Scientist: The target is a DUF5753 domain-containing protein from Saccharopolyspora.

Target sequence: MPGLLQAADYARAVFRIQAELLQAPDSDIEASVRVRLQRQQVLYQGKEIELIVSQHALQHPVAPPDAMLGQLDRLVSAVDIPGLRFGVLPAFRRLPNITMNGFTMFDDLVQVEHVSAELTIDDPEQVAIYHRLMDRLWLVACEGDEARAILHQLAAEYRHQTEG

Starting minibinder: GRIRILVPEYEDEEFRDFQRVTSMILFKVLRGIPLTAADKERLRDLRERVAKTSVPGVIFIDAMIKRFGIFQ

Folding the sequences together gives this model.
């Protein structure tokens, strides 16, 4: 789930999982949630942002169904944010390459995300590989109404869990 | 310029193994815990497997090796 679009309860669940993997104390989770929510202000500062999320990331229930529903509603709203290009990689689509990690990329560097660290790639040939990968991912990503349809379908699946 | 963000999540065994091994390595190096010979062998084996399917995965592993002086 993209950090820039995480709701508080979803972000809390992600940080709890990370804390368990790192064998870290739980005391830092609420501070981490606050920092993540504060960083989301960049969405409204006039920057051009491209954001692709895999459908698999949305299908993985890291949080209770109600928190997952709130998170999906947040993403539906994101489809219409000015300056944001939002896409969903549909499940079972053959990808141009396996990426292994999330990343945030600028023109001349890539910050590769990991549970416990962030590593910077600044070699121009390697940075160009990441830009080409992203371009190819946009060829298969669902945007606009197609992305909204996937999000609504996933929300319906989570609603069935809360009704049962 | 633009900011471009990818959030992937795969359900295959290689993705999970990549995350498990790299998390263990990063946990130790960020806390100053020495890597054992077995830790380094696990990372080498992971890199060999990842090279078959993931250019970005190899780039990440190599950046980690360089940043923390693994195998120096």
């Amino acid at each position: 789930m993209p950090g820039l679009l995480q709701a508080a309860d979803y972000a809390r669940a992600v940080f709890r999982i990370q804390a368990e993997l790192l064998q870290a104390p739980d005391s830092d989770i609420e501070a981490s949630v606050r920092v993540r929510l504060q960083r989301q202000q960049v969405l409204y500062q006039g920057k051009e942002i491209e954001l692709i999320v895999s459908q698999h990331a949305l299908q993985h229930p890291v949080a209770p169904p109600d928190a997952m529903l709130g998170q999906l509603d947040r993403l539906v709203s994101a489809v219409d944010i000015p300056g944001l290009r939002f896409g969903v990689l549909p499940a079972f689509r053959r990808l141009p390459n396996i990426t292994m990690n999330g990343f945030t990329m600028f023109d001349d560097l890539v910050q590769v995300e990991h549970v416990s660290a962030e590593l910077t790639i600044d070699d121009p040939e390697q940075v160009a590989i990441y830009h080409r990968l992203m371009d190819r991912l946009w060829l298969v990503a669902c945007e606009g109404d197609e992305a909204r349809a996937i999000l609504h379908q996933l929300a319906a699946e989570y609603r069935h869990q809360t009704e049962g | 310029g633009r900011i471009r963000i990818l959030v992937p999540e795969y359900e295959d065994e290689e993705f999970r193994d990549f995350q498990r091994v790299t998390s263990m390595i990063l946990f130790k190096v960020l806390r100053g815990i020495p890597l054992t010979a077995a830790d380094k062998e696990r990372l080498r084996d992971l890199r060999e497997r990842v090279a078959k399917t993931s250019v970005p995965g190899v780039i990440f592993i190599d950046a980690m090796i360089k940043r923390f002086g693994i195998f120096q």

All structures and binding outcomes here are computed, and none has been measured.

What does F15G+L30S do to the binder?

Colleague: Computed binding is about the same. Both positions lie in the binder's first helix, where F15 rests against target M100 and L30 against target S116. Glycine only grazes M100 and serine has no lasting contact, while binder Y10 now reaches M100. Both large side chains appear dispensable here, perhaps partly because Y10 fills in.

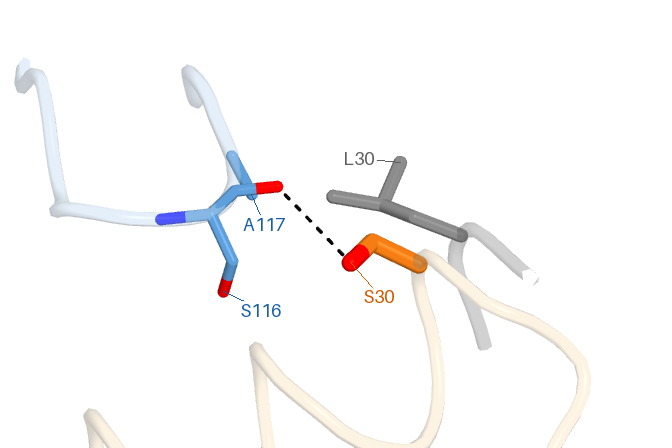
L30S is shown near target S116 and A117, with the old side chain gray, the new one orange and target residues blue. Each close-up shows one of several predicted models, with close polar atoms joined by dashes; the description keeps to bonds found in a majority of the models.

Scientist: How does L6M+L30M compare with the starting design?

Colleague: The calculation has no real preference. L6, in the binder's strand, sits against target I52, T99, F103 and L137. Methionine keeps those contacts and the backbone pairing with F103, and adds target L89, so a flexible hydrophobic chain seems an adequate substitute. Binder M30 just brushes target S116 and A117. Neither mutation is kept.

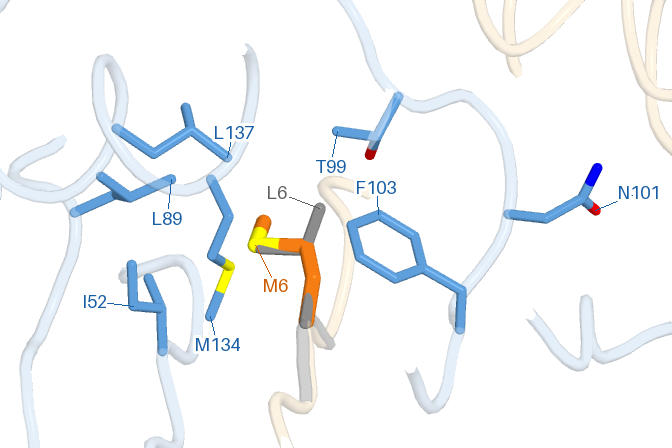
L6M is shown among target I52, L89, T99, F103 and L137.

Scientist: What about I3N+F60K?

Colleague: Computed binding goes down sharply, and the variant cannot be placed reliably on the target. In the starting design, strand residue I3 pairs with the backbone of target E48 and E50 and leans on F106. F60, in the binder's third helix, covers target N101, V112, H114 and L119. Burying polar groups on these largely hydrophobic surfaces is probably costly, though either mutation could be responsible.

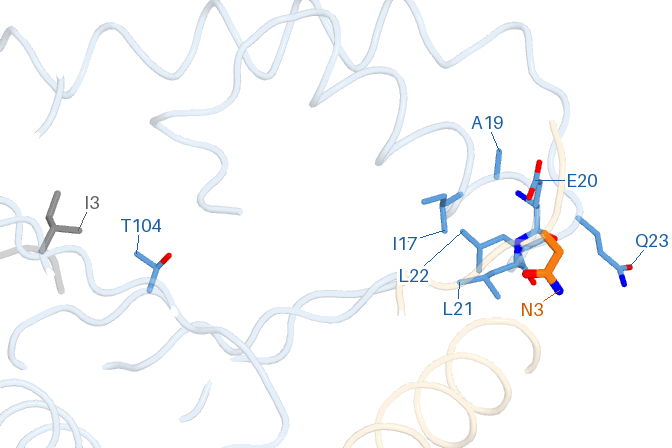
I3N is shown near target L21, L22, Q23 and T104, with the variant laid onto the earlier design's pose.

Scientist: And Q19R+L26P?

Colleague: That variant is a poorer predicted binder. In the binder's first helix, Q19 hydrogen-bonds to the backbone of target M100, and L26 lies against target H114 and A117. Arginine loses that bond and merely skims H114, while proline hardly reaches target S116. Proline also lacks the amide hydrogen a helix relies on, so distortion may add to the lost contacts.

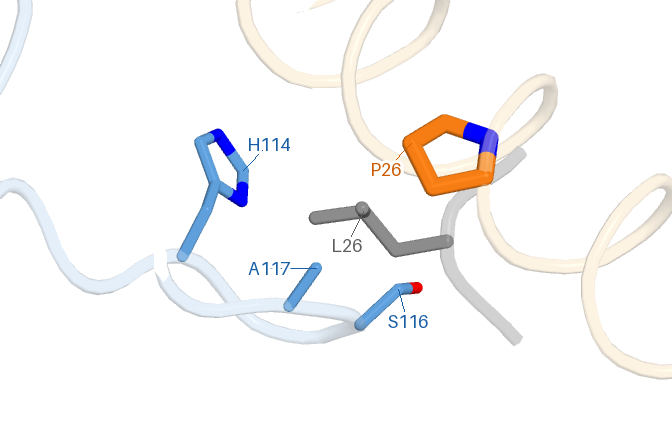
L26P is shown beside target H114, S116 and A117.

Scientist: What happens with P8V?

Colleague: Computed binding goes up, and this variant becomes the running best. P8, just past the binder's strand, touches target N101 and G102, whereas valine touches only N101. Elsewhere, binder E9 gains a hydrogen bond to target H60, and binder V55 loses one to target N97. The contacts don't readily explain the gain, but valine favors an extended backbone and may suit the strand's end better.

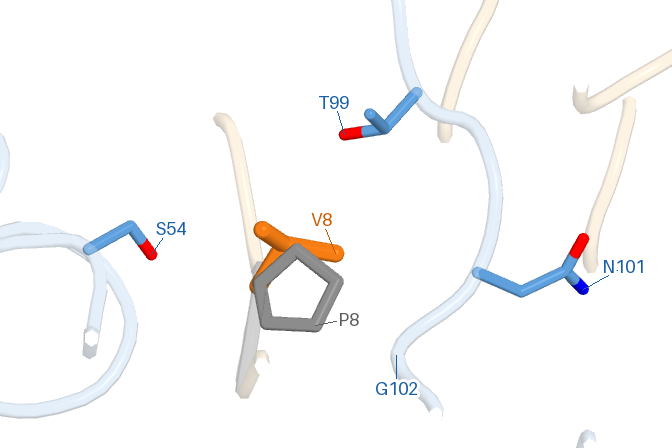
P8V is shown with target S54, T99, N101 and G102.

Scientist: With V8 in place, what does E9Q+Y10F do?

Colleague: It leaves computed binding essentially level, so neither mutation is kept. In the loop after the binder's strand, Q9 retains the backbone bond to target S54 but gives up E9's bond to H60, and touches H56. Without the hydroxyl, F10 loses Y10's hydrogen bond to target T99 and lies against target S54 and I98. The new packing may offset the missing polar contacts.

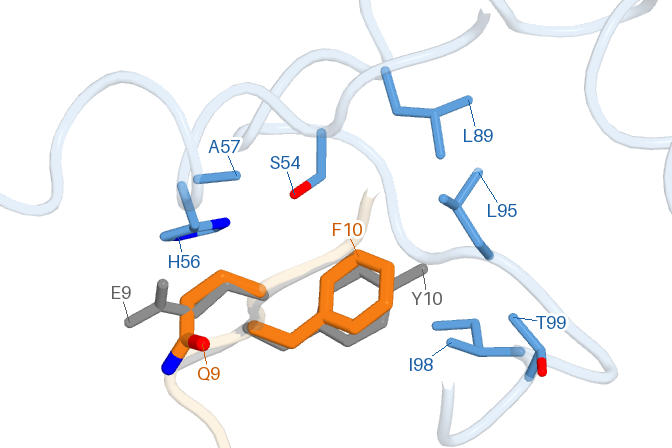
Y10F and E9Q are shown near target S54, H56, A57, I98 and T99.

Scientist: How does F15I+S54E fare?

Colleague: The calculation disfavors it. Binder I15 still meets target M100 and adds I98. Binder S54, in the loop before the third helix, hydrogen-bonds to the backbone of target I98, and glutamate bonds instead to the backbone of T99 and M100. The contacts offer no clear reason for the drop. Stripping water from a charged group so close to that target loop is one possible cost.

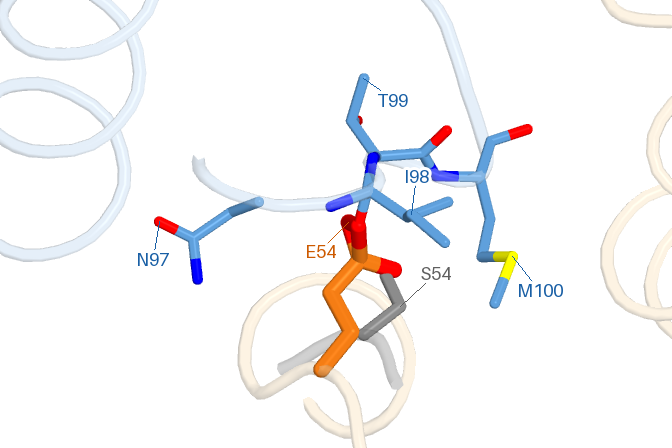
Binder S54E is shown beside target N97, I98, T99 and M100.

Scientist: What is the prediction for V7G+P56A?

Colleague: It is a better predicted binder, and both mutations carry forward. In the binder's strand, G7 gives up valine's contacts with target P2 and V53 but keeps the backbone pairing with I52 and S54. Near the start of the third helix, A56 preserves proline's backbone bond to target Y130 and trades contact with L133 for T99. Smaller residues may let the binder settle more comfortably, though neither can be credited alone.

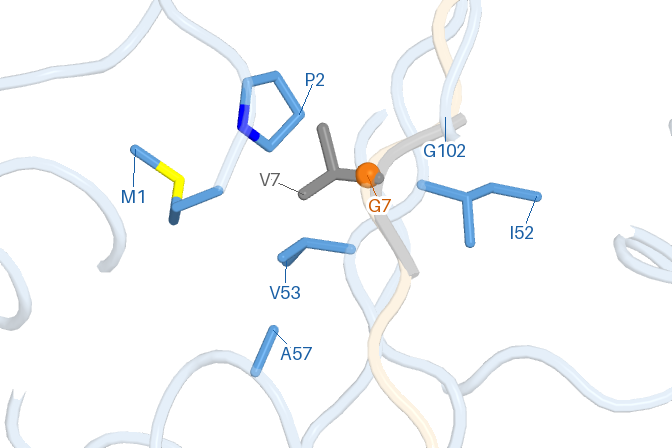
V7G is shown with target M1, P2, I52 and V53.

Scientist: What about R4K+S23M on that running best?

Colleague: Computed binding goes down. From the binder's strand, R4 forms salt bridges with target E50 and D135. Lysine keeps the backbone pairing with target M105 and a bond to H131, but loses the salt bridges. In the first helix, M23 replaces serine's hydrogen bond to target H114 with packing against H114 and L21. Arginine's broad charged tip plausibly spans the acids better, although S23M may contribute to the drop.

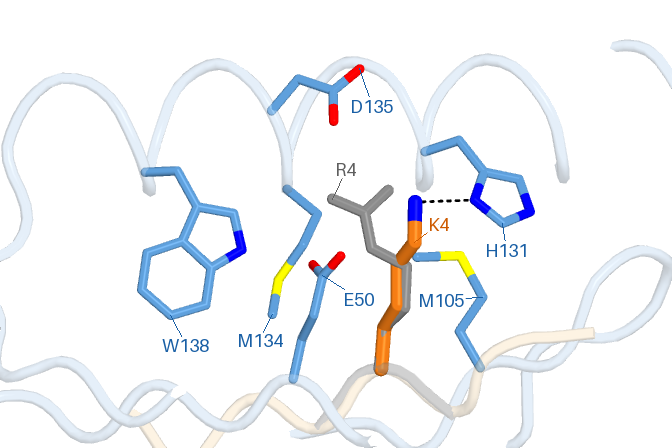
R4K is shown among target E50, M105, H131, M134 and D135.

Scientist: And L6W+F18M?

Colleague: The calculation strongly disfavors it and finds no trustworthy bound arrangement. Binder L6 occupies the pocket formed by target I52, T99, F103 and L137, while F18, in the first helix, rests on target M100 and N101. That pocket accepted methionine, but tryptophan's rigid double ring may be too bulky. Losing the ring at binder position 18 could matter too.

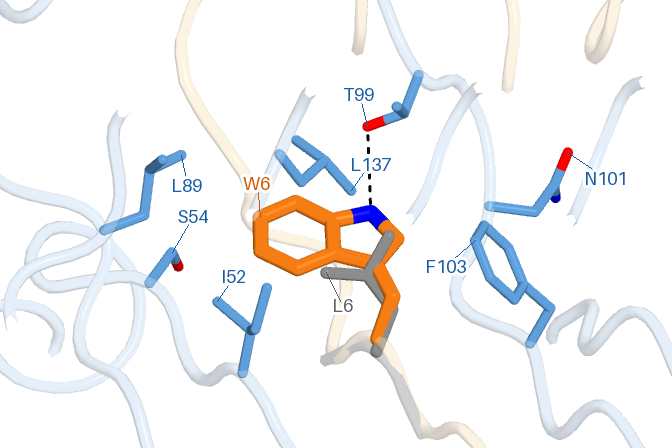
L6W is shown with target I52, L89, T99, F103 and L137.

Scientist: How does I5A+F15Y come out?

Colleague: The calculation favors it, making it the running best. Binder A5 sheds isoleucine's contacts with target P2, L4, L51 and T104, yet its backbone still pairs with E50 and I52. Binder Y15 sits against target M100 as phenylalanine did, and binder R67 regains a bond to the backbone of target E118. The source of the gain is unclear, but strand pairing evidently survives without a large side chain at position 5.

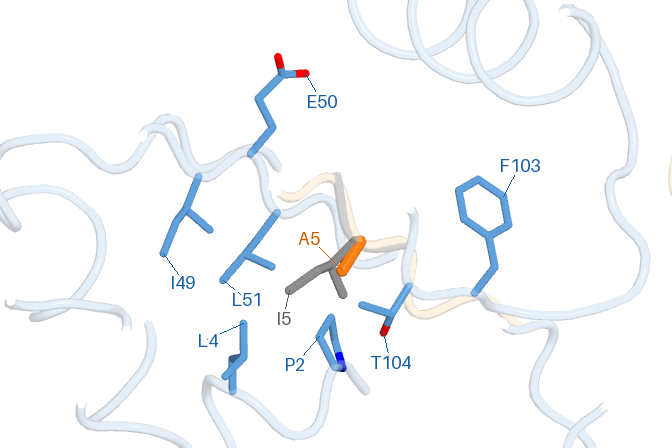
I5A is shown near target P2, L4, E50, L51 and T104.

Scientist: What does A56M do?

Colleague: It makes a poorer predicted binder, so A56 stays. Methionine keeps contact with target T99 and Y130 and reaches L133, but the backbone hydrogen bond to Y130 disappears, as does binder I59's contact with target I129. Proline and alanine both made that bond, which suggests the longer chain pushes the binder's third helix out of position.

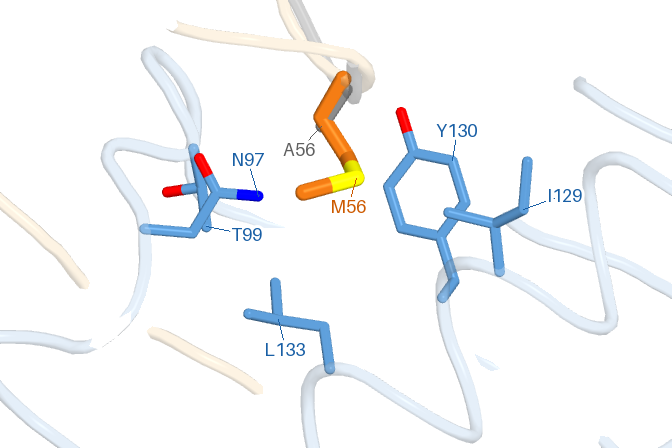
A56M is shown among target T99, I129, Y130 and L133.

Scientist: What about Y10W+I59S?

Colleague: Computed binding falls a long way. I59, in the binder's third helix, nestles among target I121, Q126, I129 and Y130. Serine hydrogen-bonds to Q126 and Y130 but abandons I121 and I129. In the binder's loop, W10 keeps target L95 and a bond to T99's backbone, exchanging I98 for S54 and L89. Polar bonds probably cannot replace the buried isoleucine, though tryptophan may share the blame.

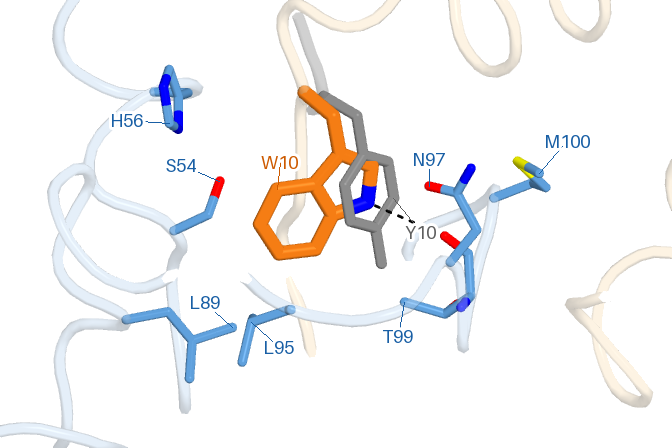
Y10W is shown near target S54, L89, L95 and T99.

Scientist: And E11V+I59M?

Colleague: This is a far poorer predicted binder, with no dependable placement on the target. In the running best, binder loop residue E11 touches target H56, and I59 fills the site beside target I121 and Y130. Methionine is hydrophobic but unbranched, so that site may need isoleucine's shape as well as its chemistry. The effect of E11V cannot be separated out.

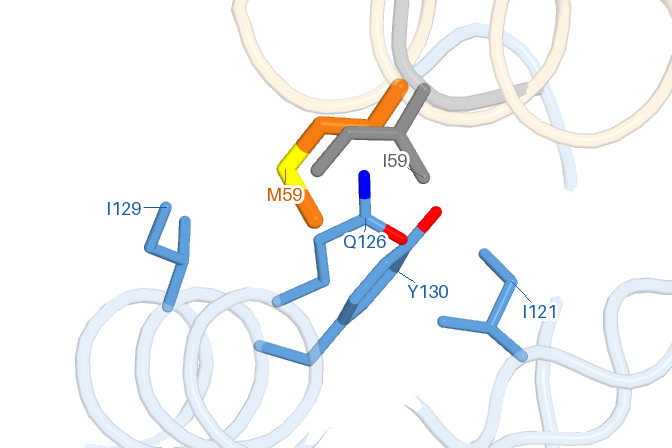
I59M is shown with target I121, Q126, I129 and Y130.

Scientist: How does L6A+G7V compare?

Colleague: It is disfavored by the calculation. Both strand positions keep their backbone pairing, and binder V7 touches target M1 and P2. Binder A6, however, touches only target F103, leaving I52, T99 and L137 uncovered. An underfilled pocket is a likely cost, although restoring valine may also undo some of the earlier gain.

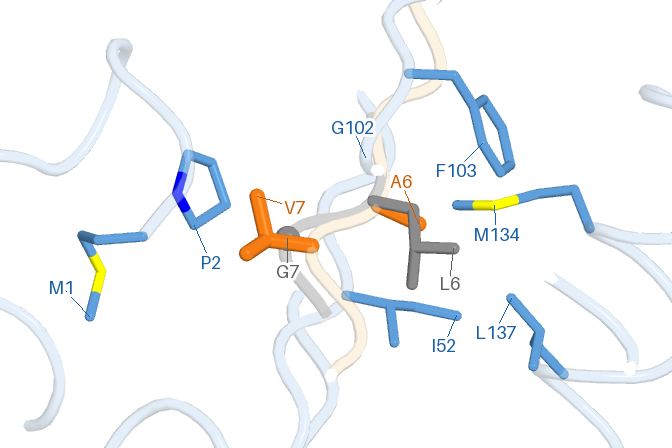
L6A and G7V are shown near target M1, P2, I52, F103 and L137.

Scientist: What does G7D do?

Colleague: Computed binding hardly moves, so G7 stays. Aspartate preserves the strand pairing, hydrogen-bonds to the backbone of target M1 and touches P2 and V53. Meanwhile, binder R67 loses its contacts with target E118 and L119. Gains and losses may cancel, and glycine is apparently not essential here.

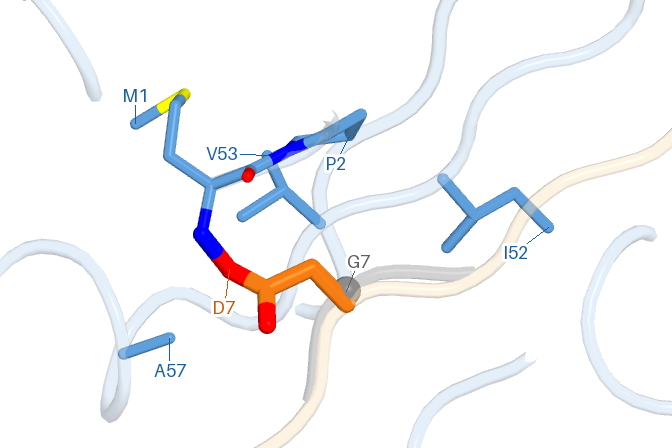
G7D is shown with target M1, P2, I52 and V53.

Scientist: Which design is best overall?

Colleague: The one carrying I5A+V7G+P8V+F15Y+P56A, a far better predicted binder than the start.

Final sequence: GRIRALGVEYEDEEYRDFQRVTSMILFKVLRGIPLTAADKERLRDLRERVAKTSVAGVIFIDAMIKRFGIFQ

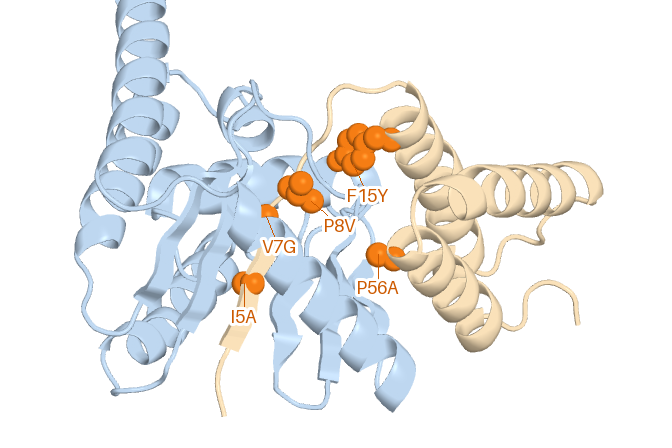
The whole final complex is shown with the target pale blue, the binder pale orange and the side chains that differ from the start as orange spheres.

Scientist: So what does this target want from a binder?

Colleague: The predictions favor a strand whose backbone pairs with target E48, E50, I52 and S54 on one side and F103 and M105 on the other. Along that binder strand, they favor a hydrophobic residue at 3, arginine at 4 between target E50 and D135, and leucine or methionine at 6. Positions 5 and 7 can be small, and valine is preferred over proline at 8.

In the binder's helices, the favored design has F18 and Q19 at target M100, L26 by target H114, a compact residue at 56 that allows the backbone bond to target Y130, and hydrophobic I59 and F60 against target I121, I129, V112 and L119. Binder positions 15 and 30 look more forgiving.

The predictions argue against methionine at binder position 56. Less certainly, because these mutations came in pairs, they argue against polar side chains at 3, 59 or 60, methionine at 59, lysine at 4, alanine or tryptophan at 6, proline at 26 and glutamate at 54.